Biochemist: The target is large ribosomal subunit protein eL31 from Aeropyrum pernix: MPSEGTWVYVVNLRRVYWGRRTRRAIRAVRMVREFVRRHTKADEVVIDNELNNYIWSRSREKPPARVKIIVSIREEEPEEGGERIRKAVVRLAGRKLRPGRYKG

The starting binder is an antibody Fv: VH: QVQLQQSGPRLVRPSQTLSLTCAISGDSVSSDSAAWSWIRQSPSRGLEWLGRTYYRSKWYNDYAVSVKSRITVNPDTSRNQFTLQLNSVTPEDTALYYCARHDYDSFGYYFDYWGQGTLVTVSS VL: QSALTQPASVSGSPGQSITISCTGTKSDVGGWDYVTWYQQHPDKAPKVLLYYVSNRPSGVSSRFSGSKSGNTASLTISGLQAEDQADYHCSSYTYSSTWVFGGGTKLTVL

How does it sit?

Structural biologist: All the structures and binding effects here are computed, not measured. With each chain numbered sequentially, heavy CDR2 lies against the target helix bearing E50, N53 and Y54, while heavy CDR3 reaches target E50, R91 and the loop around G94. The light chain meets target D48 and the strands carrying R74, V89 and R91. This design is our first reference.

Biochemist: Heavy Y60 rests against target N53 and S57. What does Y60I do?

Structural biologist: It is predicted to be deleterious. Isoleucine only grazes target N53, and light Y93 loses its contacts with target D48. The aromatic ring probably covers this helix better than a shorter, branched side chain.

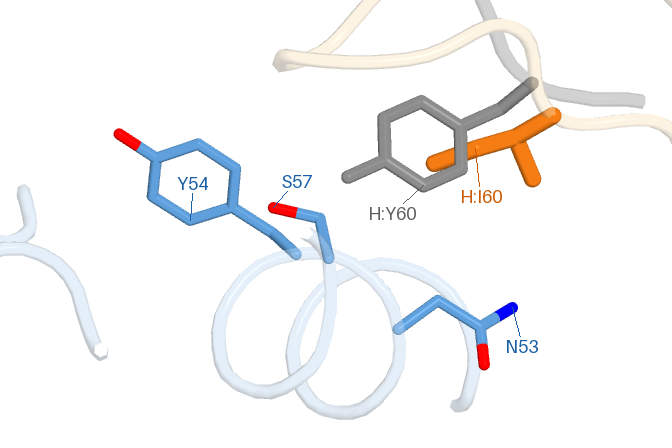
Heavy Y60I beside target N53, Y54 and S57, with the old side chain gray, the new one orange and target residues blue. Each close-up shows one of several predicted models, with close polar atoms joined by dashes; the discussion ignores those that don't recur across predictions.

Biochemist: What about heavy F107Q with light Y52E? Heavy F107 contacts target R91 and Y102, and light Y52 hydrogen-bonds to target T6.

Structural biologist: The pair is predicted to be neutral, so the reference stays. The binder shifts, both new residues hydrogen-bond to target Y102, and the glutamine meets target L97. New polar contacts may offset lost aromatic packing.

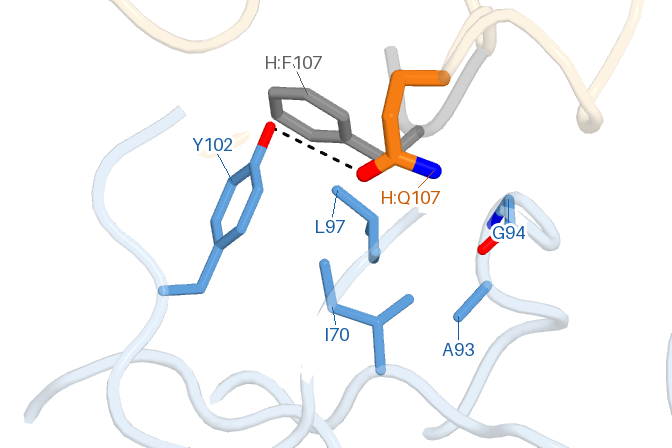
Heavy F107Q near target I70, L97 and Y102, with the old binder superimposed on the new pose.

Biochemist: Heavy R56 lies against target Y54 and L92, and light K26 forms a salt bridge with target E79. How do heavy R56Y and light K26S fare?

Structural biologist: This design outperforms in silico and becomes the reference. The tyrosine keeps the packing, reaches target R95 and hydrogen-bonds to the backbone of target A93. Light S26 has no lasting contact, but nearby light G31 gains a hydrogen bond to target R74. Either edit could be responsible.

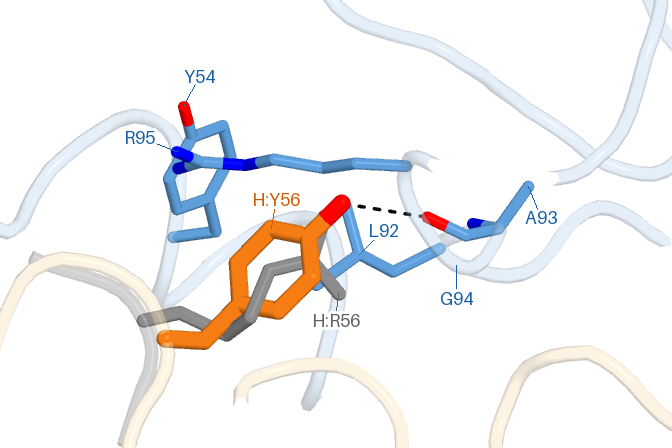
Heavy R56Y with target Y54, L92, A93 and R95.

Biochemist: Light Y52, in CDR2, now touches target T6, S72 and K103. What happens with Y52S?

Structural biologist: Predicted affinity is about the same, and the edit is not kept. The serine's backbone hydrogen-bonds to target K103, while heavy F107 settles against target T6, perhaps compensating for the missing ring.

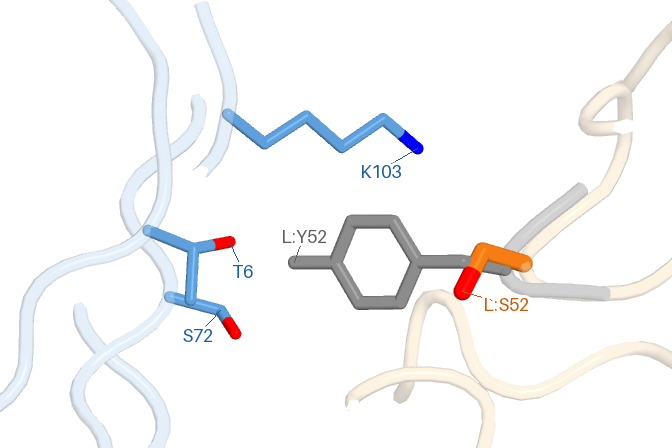
Light Y52S with target T6, S72 and K103.

Biochemist: Suppose heavy Y56R comes with light S96Y. Heavy Y56 spans target Y54, L92, A93 and R95, while light S96 just brushes target N49.

Structural biologist: The result is neutral in silico, leaving the reference unchanged. Arginine retains only target Y54 and L92, and light Y96 finds no stable partner. The extra contacts of heavy Y56 therefore seem dispensable.

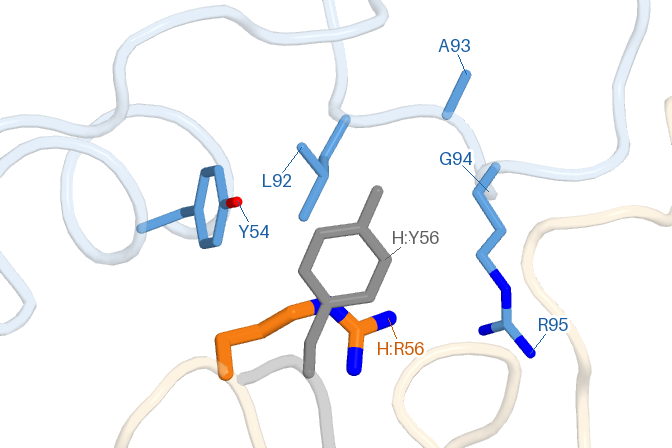
Heavy Y56R with target Y54, L92, A93 and R95.

Biochemist: Heavy S106 and light Y34 both hydrogen-bond to target R91, the serine through its backbone. What of heavy S106E with light Y34W?

Structural biologist: Predicted binding hardly changes, and neither is carried forward. The tryptophan covers target I70, S72 and R91, while the glutamate only skims target R91 and L97. Broader packing may balance the lost hydrogen bonds.

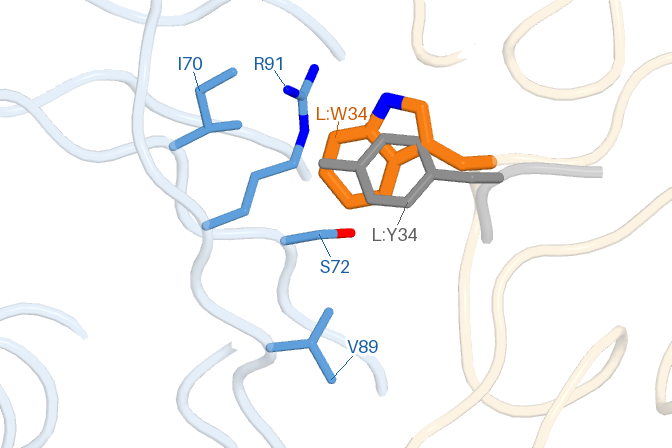
Light Y34W with target I70, S72, V89 and R91.

Biochemist: And heavy Y56R with heavy H102Y? Y56 still reaches from target Y54 to the R95 loop, and H102, in CDR3, has no consistent contact.

Structural biologist: This design is predicted to bind more tightly and becomes the reference. Heavy R56 lies against target Y54 and L92, and heavy Y102 hydrogen-bonds to target E50. Since Y56R brings no gain alongside light S96Y, H102Y is the likelier cause, perhaps through its longer reach, though it is not tested alone.

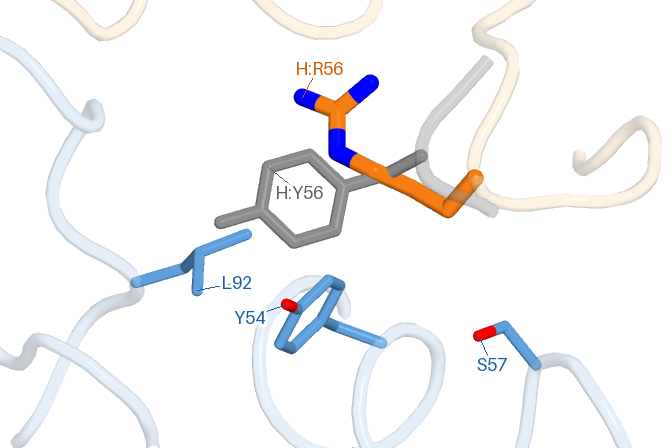
Heavy Y56R near target Y54, S57 and L92, with the old binder superimposed on the new pose.

Biochemist: Heavy S57 touches the target's own S57, and heavy Y109 hydrogen-bonds to target E50 and leans on target R91. What do heavy S57D and Y109W do?

Structural biologist: Predicted affinity is lower, so the reference holds. The aspartate meets target Y54, and the tryptophan lies against target I70 and R91 without the E50 bond. Heavy Y104 and D105 lose hydrogen bonds to the target backbone at G94 and K96, which may explain the drop.

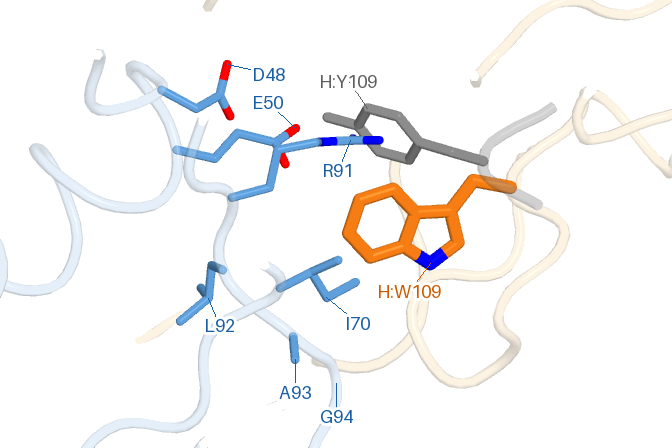
Heavy Y109W with target E50, I70, R91 and G94.

Biochemist: What if heavy Y109W, at that same site, comes with heavy R101K? R101 makes no regular contact with the target.

Structural biologist: That is predicted to be neutral and is not adopted. The lysine also stays out of contact, and the tryptophan rests on target R91. The backbone bonds to the target loop survive, so tryptophan need not disrupt them.

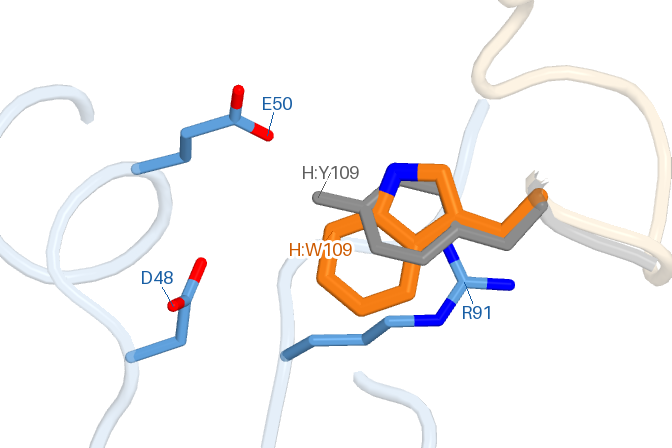
Heavy Y109W with target D48, E50 and R91.

Biochemist: How about heavy S57E alone, replacing the serine that touches target S57?

Structural biologist: It slightly underperforms in silico and is dropped. The glutamate gains a hydrogen bond to target Y54 and a salt bridge with target R58, but heavy Y54 and Y60 lose hydrogen bonds to target N53. Fitting the longer side chain may cost its neighbours more than it adds.

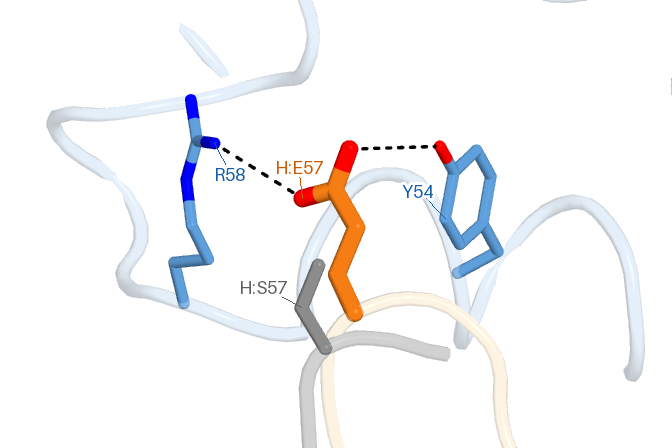
Heavy S57E near target Y54 and R58, with the old binder superimposed on the new pose.

Biochemist: And heavy S57D, R101K and Y109W together? The serine touches target S57, the arginine has no partner, and the tyrosine contacts target E50 and R91.

Structural biologist: Predicted affinity is level with the reference, which stays. The aspartate hydrogen-bonds to target S57, and the tryptophan sits against target R91. Adding R101K appears to cancel the penalty of the other two edits, presumably indirectly, since the lysine has no stable target contact.

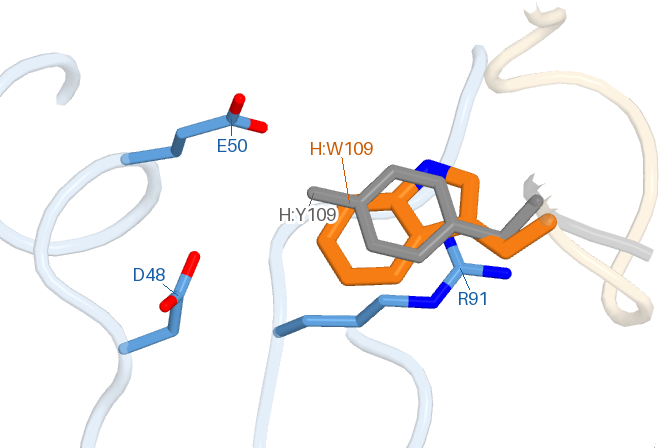
Heavy Y109W beside target D48, E50 and R91.

Biochemist: Consider heavy S31E, Y102Q and Y109W. S31, in CDR1, has no lasting contact; both tyrosines hydrogen-bond to target E50, and Y109 also meets target R91.

Structural biologist: The combination is predicted to be beneficial and becomes the reference. The glutamate grazes target R95, the glutamine has no steady partner, and the tryptophan lies on target R91. Both tyrosine bonds to E50 disappear, so the contacts do not explain the gain. Attraction between the glutamate and the basic target loop may contribute, but no edit is isolated.

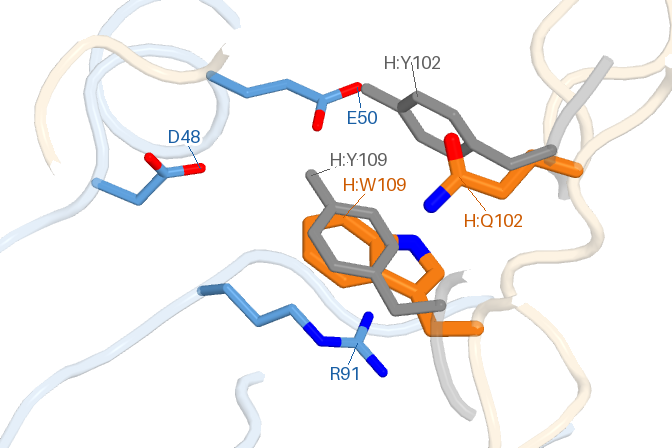
Heavy Y109W and Y102Q with target D48, E50 and R91.

Biochemist: What about heavy E31S, S57D and R101K? E31 brushes target R95, heavy S57 now skims target S57 and R58, and R101 remains out of contact.

Structural biologist: They are neutral in silico and are not kept. Heavy S31 and K101 have no lasting contacts, while the aspartate hydrogen-bonds to target S57 and forms a salt bridge with target R58. One charge attraction may simply replace another.

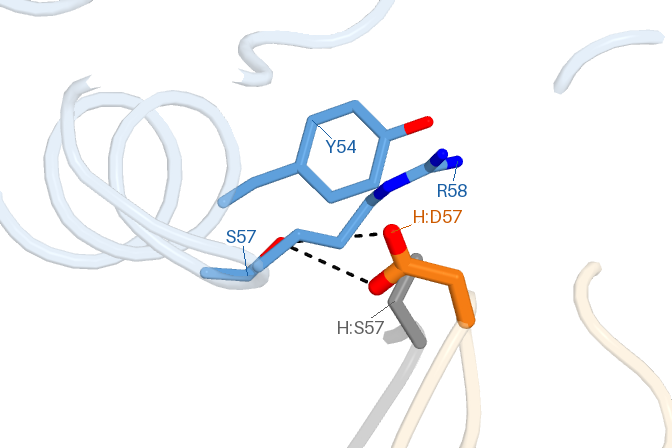
Heavy S57D with target Y54, S57 and R58.

Biochemist: And heavy E31S and R101K with light T94D, in CDR3? Of the old residues, only heavy E31 touches the target, lightly, at R95.

Structural biologist: This design is predicted to bind slightly more weakly, so the reference stands. None of the new residues holds a target contact. Elsewhere, heavy R56, heavy Y60 and light W32 lose packing against target Y54, S57 and R91 respectively, suggesting an indirect effect.

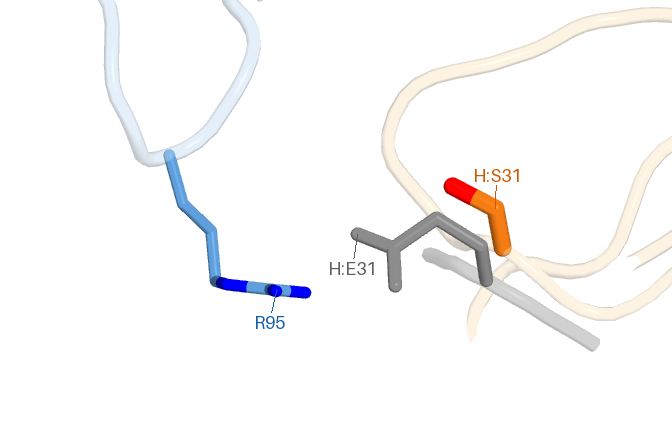
Heavy E31S with target R95.

Biochemist: Which design is best overall?

Structural biologist: The one carrying heavy S31E, H102Q and Y109W with light K26S: VH: QVQLQQSGPRLVRPSQTLSLTCAISGDSVSEDSAAWSWIRQSPSRGLEWLGRTYYRSKWYNDYAVSVKSRITVNPDTSRNQFTLQLNSVTPEDTALYYCARQDYDSFGWYFDYWGQGTLVTVSS VL: QSALTQPASVSGSPGQSITISCTGTSSDVGGWDYVTWYQQHPDKAPKVLLYYVSNRPSGVSSRFSGSKSGNTASLTISGLQAEDQADYHCSSYTYSSTWVFGGGTKLTVL

It far outperforms the start in silico, although its modelled interface is only moderately confident.

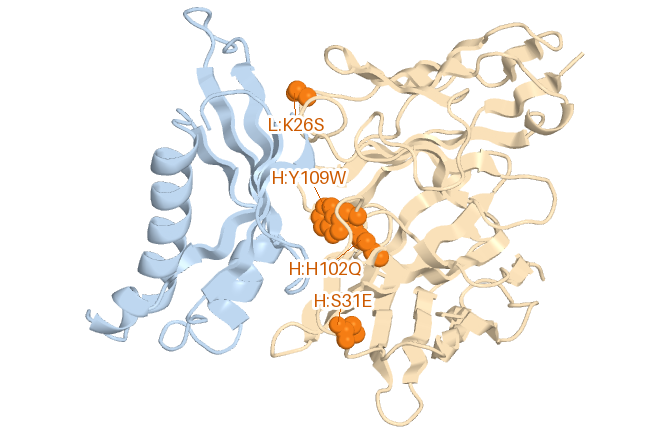
The whole final complex, with the target pale blue, the binder pale orange and side chains that differ from the start as orange spheres.

Biochemist: So what does this target want from a binder?

Structural biologist: The predictions favor aromatic side chains over its helix and strands: heavy Y60 on target N53 and S57, heavy Y54 and Y104 on target E50, and heavy W109 with light W32 and Y34 around target R91. Acidic heavy D32 and light D33 pair with target R95 and R74, and light Y93 and S97 hydrogen-bond to target D48. Many of these roles rest on modelled contacts alone.

Heavy 56 accepts arginine or tyrosine, and light 52 tolerates serine. Heavy E31, Q102 and W109 are favored as a set. The predictions argue against isoleucine at heavy 60 and, mildly, glutamate at heavy 57, despite its salt bridge. They also suggest avoiding combinations that pull heavy Y104 and D105 off the target backbone at G94 and K96.